# Nanobody edits against a bacterial GDSL-type esterase/lipase

Target, a GDSL-type esterase/lipase family protein: MIVLQGINDMIHDPRTKDPALFAAGYREFVARLHAKGIKVIGATITPIKGWSGYDEQLETTRQGINEFVRTSGVFDAVVDFDKAIQDPADPLKIKPEFDAGDHLHPSDAGNAALAAAVDLGTL

Starting nanobody (VHH): EVQLVESGGGLVQAGGSLRLSCVASGITLGNYFHAWYRQPPGNERDWVATISENRIGYADSVKGRFTVSRDNAKNTLYLQMNSLEPEDTATYYCWDVRFTIWGQGTLVTVSS

Co-folded model of the target and the binder:
Amino acid sequence: MIVLQGINDMIHDPRTKDPALFAAGYREFVARLHAKGIKVIGATITPIKGWSGYDEQLETTRQGINEFVRTSGVFDAVVDFDKAIQDPADPLKIKPEFDAGDHLHPSDAGNAALAAAVDLGTL
Amino acid sequence: EVQLVESGGGLVQAGGSLRLSCVASGITLGNYFHAWYRQPPGNERDWVATISENRIGYADSVKGRFTVSRDNAKNTLYLQMNSLEPEDTATYYCWDVRFTIWGQGTLVTVSS
Repeated sequence: MIVLQGINDMIHDPRTKDPALFAAGYREFVARLHAKGIKVIGATITPIKGWSGYDEQLETTRQGINEFVRTSGVFDAVVDFDKAIQDPADPLKIKPEFDAGDHLHPSDAGNAALAAAVDLGTL
Repeated sequence: EVQLVESGGGLVQAGGSLRLSCVASGITLGNYFHAWYRQPPGNERDWVATISENRIGYADSVKGRFTVSRDNAKNTLYLQMNSLEPEDTATYYCWDVRFTIWGQGTLVTVSS
């Protein structure tokens, strides 16, 4: 069983603003893992507003990927990492206690919240 | 079966306007994530606009000129294109995130 979260792919190619390319890549990758008998948990991408590399098009890509993860039915299970650590006052941001300080990486408490979301949302 | 069918393309002079439609069948558009893309002749498909429950996004090249909307009573997604430029010449496609499906496209040609 593998938890798949695409945040590193999304941020390392800032020129791609194309949610359809990410969605097609996810379908292909999951199909390959299923052919090997591996179950896949799809995880939504966590909030990034305030991160030094943030822009509106990157947020649009994140929203498209997260909608795909939540709605496509491609994954064996879904965990909503975005909701698990978002700030209720501004859901585009990581909640301050869960933020390592750069608006991108979770703190120790943030990582514990993500782990808890996997335990409650799976199997 | 799930289908998306685009229409409303055609030949238009620079500075003109067109409204594209994308009619869905076999699914309800609802408030889900949908997008418009375009493929200029001889080029790759480029993102144009997205619409979801609480967010609308536009590529920089079309901001202020194009407006995406939907009418759930007609199960139809729209792209209003104003102040068209020759660089807007492309086949336009709509896209549904849930099924990762495309329509067949509608050709827009903008003449100078």

The site is mostly helical. One target stretch carries P19, A20, A23 and R27, and another runs from E56 through T60, Q63 and E67 to F68 and T71. Numbering is sequential along each chain, not an antibody scheme.

All structures and binding effects here are computed predictions, not experimental results. Each mutant is built on and compared with the baseline, the best design so far.

## CDR1 and CDR2 along the target helix

The first mutant combines F33L and R55Y. Binder F33 touches target P19, Q63, G64 and E67, while R55 lies against target E59 and Q63. The pair ranks about level with the baseline and is not kept. L33 loses P19, and Y55 adds T60, including a hydrogen bond to its backbone, so a loss and a gain may cancel.

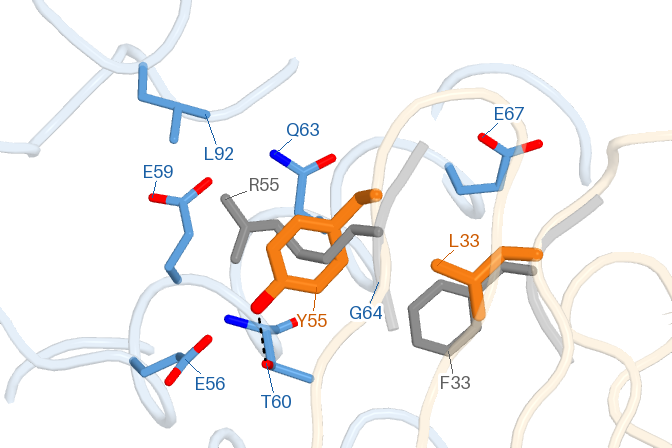
R55Y and F33L near target E59, T60, Q63 and E67, with old side chains gray, new ones orange and target residues blue. These views use one predicted model apiece and draw its polar contacts as dashes; the text counts only contacts that most of the models share.

## CDR3 between the helices

W95A and V97N change the binder residues covering target P19, A20 and A23 (W95) and E67 and F68 (V97). This mutant ranks far worse, with no reliable binding mode. Stripping nonpolar surface from a largely hydrophobic patch is the likely cause.

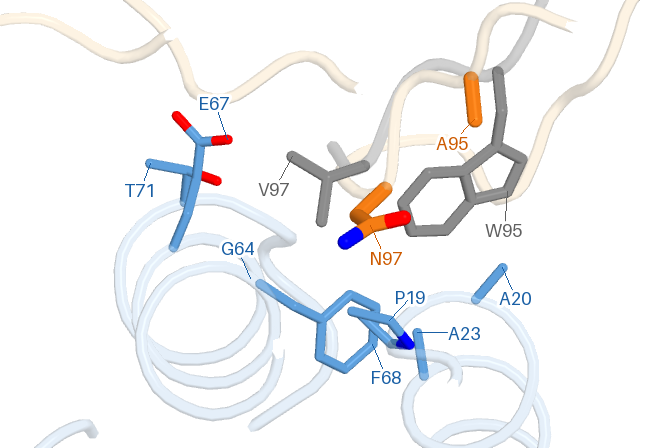
V97N and W95A with target P19, A20, A23, E67 and F68.

R98L replaces an arginine resting on target T71. It ranks lower. Leucine still reaches T71, and its backbone hydrogen-bonds to target R27, so the contacts don't explain the drop.

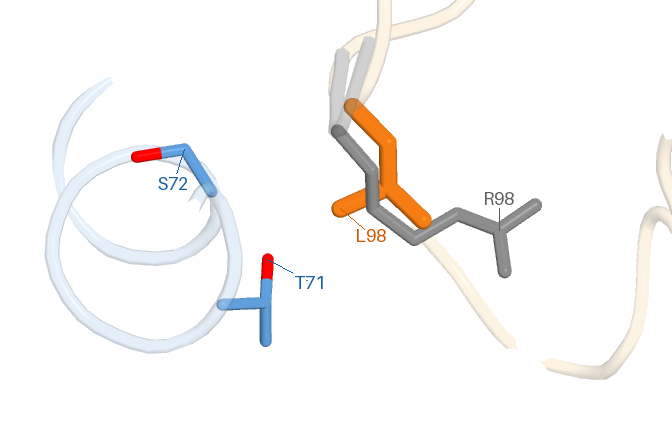
R98L beside target T71 and S72.

V97L lengthens the side chain facing target E67 and F68. The edit is predicted to strengthen binding and enters the baseline. Leucine adds target F22 and G64, probably filling space between the helices, though a few contacts elsewhere disappear.

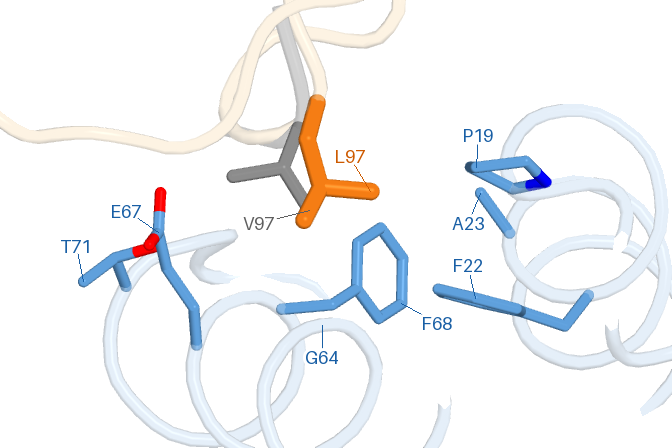
V97L among target F22, G64, E67 and F68.

## CDR2 and the neighboring loops

Next come R55F and L97A. Binder R55 now forms a salt bridge with target E56 and touches E59 and T60, while L97 meets F22, G64, E67 and F68. The mutant ranks higher, and both edits are carried forward. The pose shifts: F55 spreads across target E56, E59, T60 and Q63, and A97 keeps only E67. A ring lying on the nonpolar parts of these polar side chains may outweigh the salt bridge, but neither edit is tested alone.

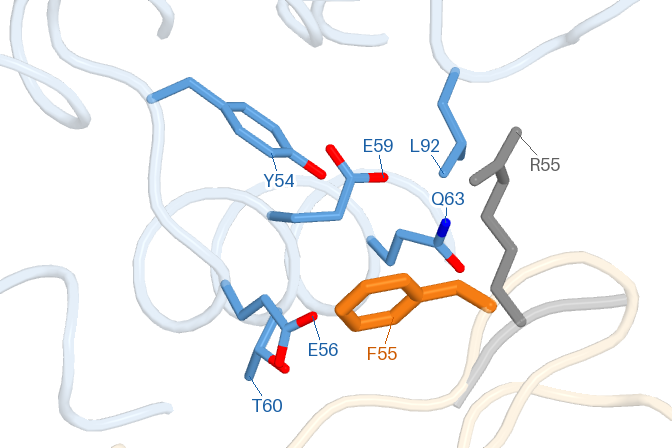
R55F near target E56, E59, T60 and Q63, with the old binder laid onto the new pose.

Y32W and R98K alter two binder residues touching target E67, with R98 also on T71. Predicted binding weakens sharply. In a shifted pose, W32 moves to target F68 and S72, and K98 has only a backbone hydrogen bond to R27. Both leave E67, as does binder F33, which may account for the loss.

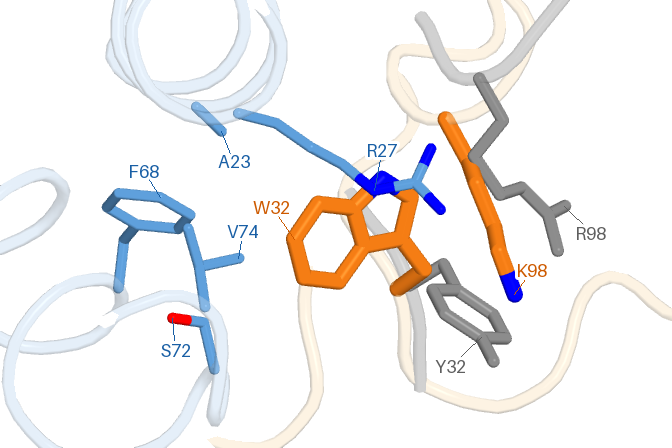
R98K and Y32W near target R27, F68 and S72, with the old binder laid onto the new pose.

F33D comes with Y58K. Binder F33 covers target T60, Q63, G64 and E67, and Y58 makes a backbone hydrogen bond to target E56. The result ranks much lower, and its placement is uncertain. Aspartate removes a ring and would put negative charge near E67, a plausible cause, though Y58K may contribute.

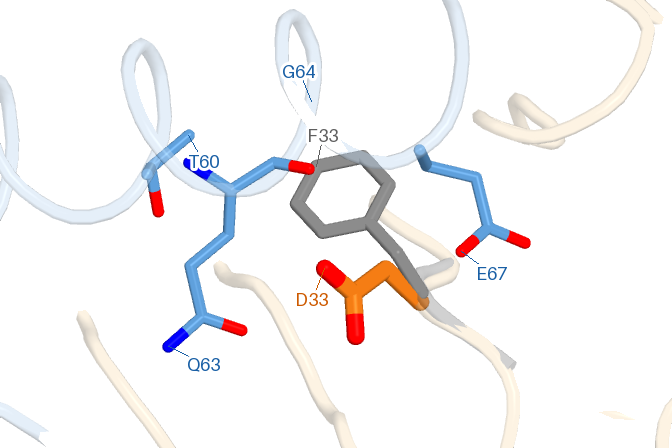
F33D with target T60, Q63, G64 and E67, the mutant laid onto the baseline pose.

In the T50S, I56F mutant, the old threonine sits against and hydrogen-bonds to target T60, while binder I56 only grazes target E56. It ranks worse. S50 retains the hydrogen bond without the packing, and F56 gains nothing, so the missing methyl group may matter.

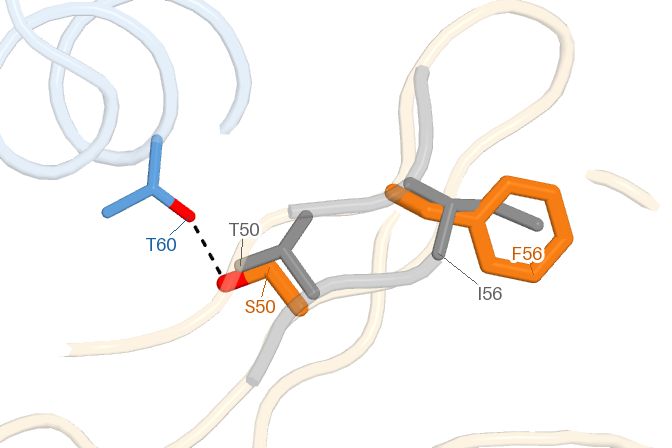
T50S and I56F, with target T60.

S52T and F55E change a serine hydrogen-bonded to target Q63 and the ring spanning E56 to Q63. Together they are predicted to weaken binding greatly. T52 loses that bond, and E55 touches only Q63. Target E56 and E59 probably repel the new glutamate.

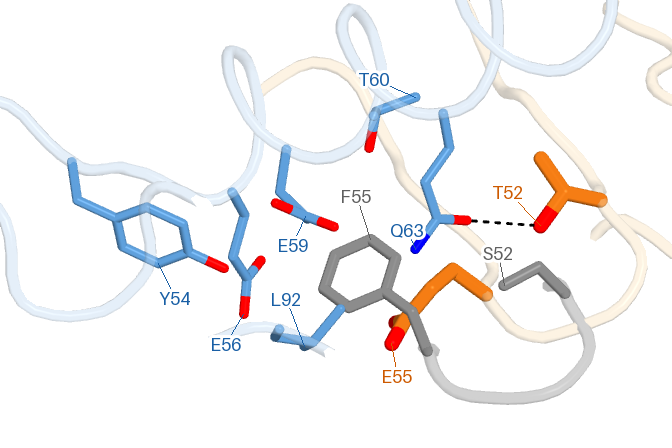
F55E and S52T near target E56, E59, T60 and Q63.

## The helix face from CDR3 to CDR2

A97Y enlarges an alanine that touches target E67. It ranks below the baseline. Tyrosine reaches target P19, F22 and G64 as well, but binder Y32 loses E67 and binder R45 loses a salt bridge to target D18. The ring may be too bulky to fit without disturbing the interface.

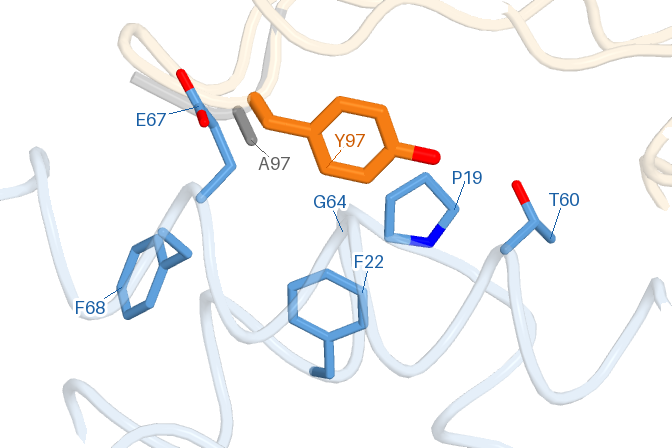
A97Y among target P19, F22, G64 and E67.

S52V and F55I again replace the serine bonded to target Q63 and the ring over E56, E59, T60 and Q63. This pair ranks far lower and yields no trustworthy complex. Valine lacks the hydroxyl, and isoleucine probably cannot imitate a flat ring, so hydrophobicity alone seems insufficient.

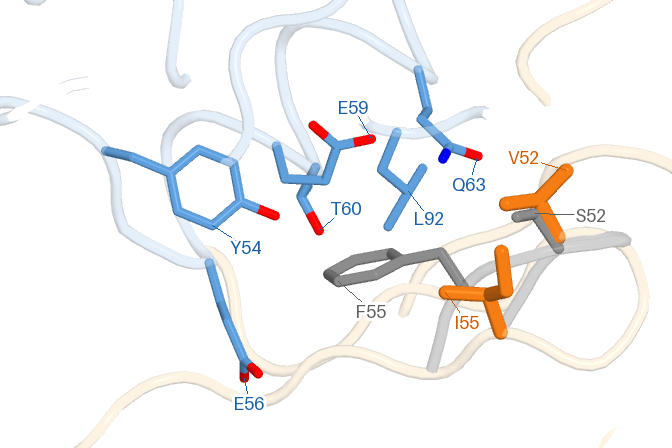
F55I and S52V with target E56, E59, T60 and Q63, the mutant laid onto the baseline pose.

N54R and W95E introduce charges where binder N54 hydrogen-bonds to target Q63 and W95 rests on target P19. The mutant ranks much worse, with no dependable pose. Both mutants lacking W95 fare this way, suggesting that the proline patch needs its ring, although each carries a second edit.

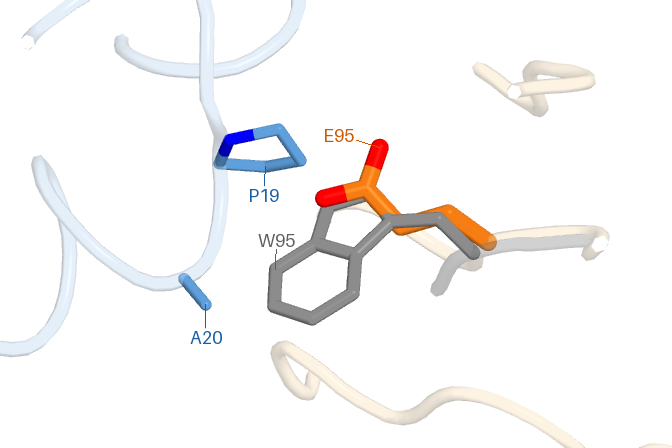
W95E with target P19 and A20, the mutant laid onto the baseline pose.

N54K and F55S replace the same Q63-bonded asparagine and the ring lying from target E56 to Q63. A large loss of binding is predicted. The pose shifts, both new residues merely brush Q63, and binder W47 loses its hydrogen bond to target T60. Serine is probably too small to cover this surface.

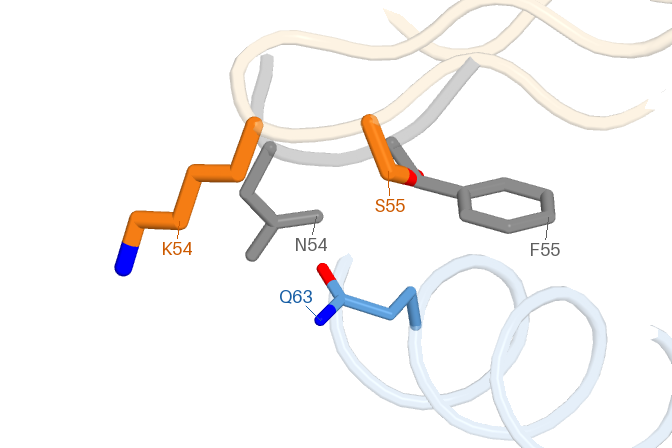
F55S and N54K near target Q63, with the old binder laid onto the new pose.

## CDR1 around target E67

Y32R and F33Y edit adjacent rings: Y32 touches target E67, and F33 covers T60, Q63, G64 and E67. The mutant ranks better and becomes the baseline. R32 adds a salt bridge to E67, while Y33 keeps all but T60. Charge pairing is an attractive explanation, but the two edits are not separated.

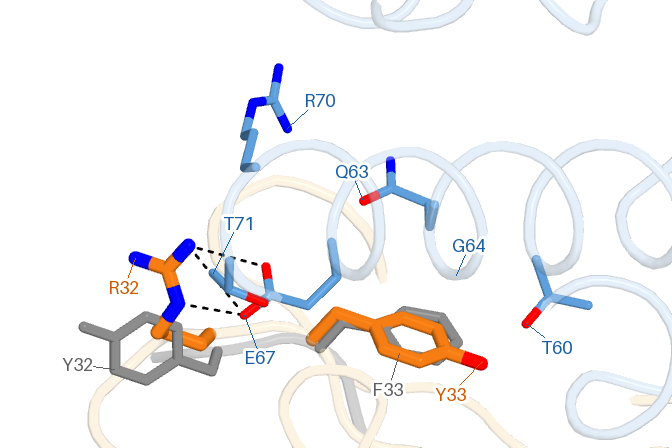
F33Y and Y32R near target Q63, G64 and E67.

R32N and Y58N change the arginine paired with target E67 and the tyrosine whose backbone bonds to target E56. This ranks worse. N58 preserves the backbone bond, whereas N32 offers E67 a neutral hydrogen bond instead of a salt bridge. That supports a role for the charge without isolating it.

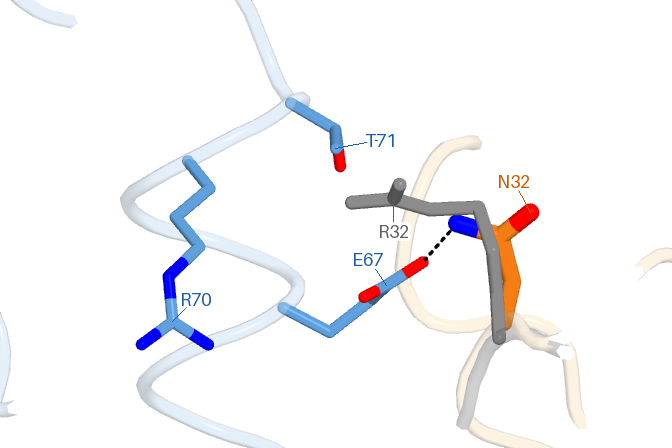
R32N beside target E67, R70 and T71.

## CDR2 around target E56 and Q63

F55Y is paired with A97G. Binder F55 now touches target L92 as well as E56, E59, T60 and Q63, and A97 meets E67 and F68. Binding is predicted to weaken. Y55 hydrogen-bonds to E56 but loses L92, and binder Y58 and K63 lose their bonds to E56. Glycine hardly reaches the target, so either edit could be responsible.

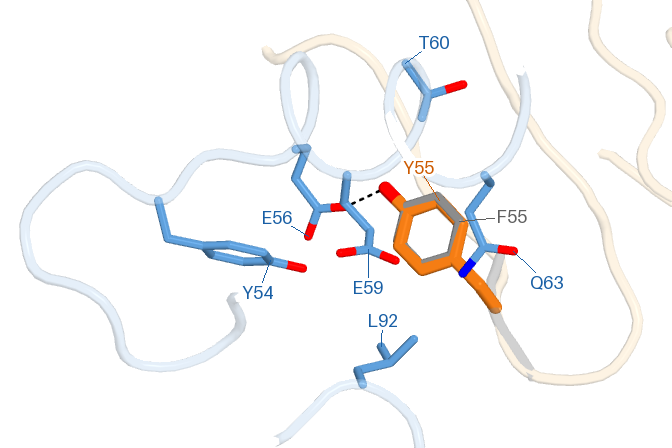
F55Y near target E56, E59, Q63 and L92.

Another mutant joins F55Y, at that same E56-to-L92 patch, with S52T, at the serine bonded to target Q63. It ranks lower. Y55 hydrogen-bonds to target E56, but binder positions 52 and 54 both lose their bonds to Q63. Threonine's extra methyl may disrupt the local geometry.

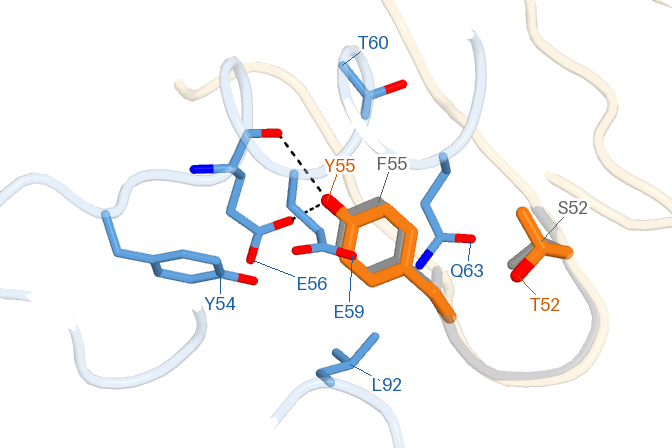
F55Y and S52T near target E56, Q63 and L92.

N54L, replacing the asparagine bonded to target Q63, also comes with F55Y over that patch. The ranking is essentially unchanged, so the baseline stays. L54 moves onto target P91, and Y55 hydrogen-bonds to E56. The asparagine's bond seems replaceable, perhaps because new contacts compensate.

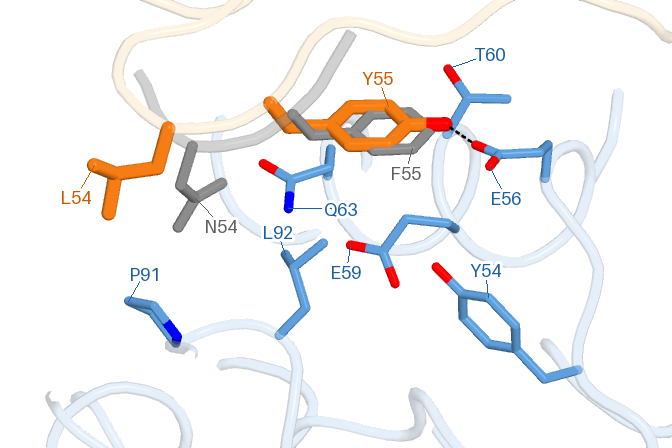
F55Y and N54L near target E56, Q63, P91 and L92.

## What the predictions favor

The best design carries Y32R, F33Y, R55F and V97A. It ranks far above the start, with a confidently predicted interface.

Final sequence: EVQLVESGGGLVQAGGSLRLSCVASGITLGNRYHAWYRQPPGNERDWVATISENFIGYADSVKGRFTVSRDNAKNTLYLQMNSLEPEDTATYYCWDARFTIWGQGTLVTVSS

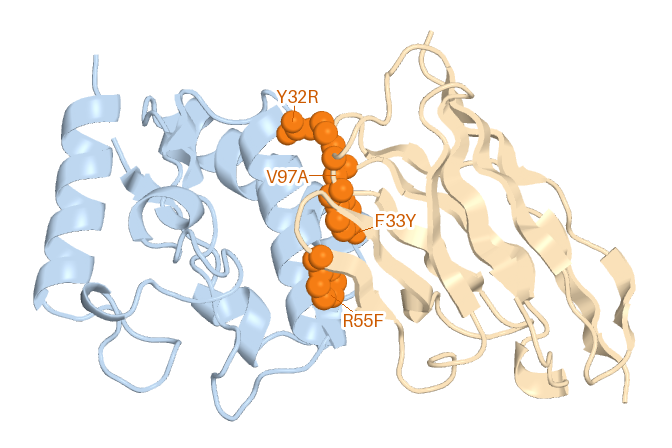
The final complex, target pale blue and binder pale orange, with side chains that differ from the start as orange spheres.

Along the target's E56–E67 stretch, the predictions favor an aromatic ring at binder 55, preferably phenylalanine, and a ring at 33, though leucine is tolerated in one pairing. They also favor arginine at 32 opposite target E67, a small hydroxyl at 52 for target Q63, and threonine at 50 for target T60. Binder 54 appears more flexible.

In CDR3, they favor keeping W95 over target P19 and A20, and R98 by target T71. Position 97 suits an aliphatic side chain: leucine in the earlier pose, or alanine alongside F55.

Mostly on the evidence of paired edits, the things to avoid are acidic residues facing the target's glutamates, losing the rings at 55 or 95, branching at 52, and tyrosine, glycine or asparagine at 97.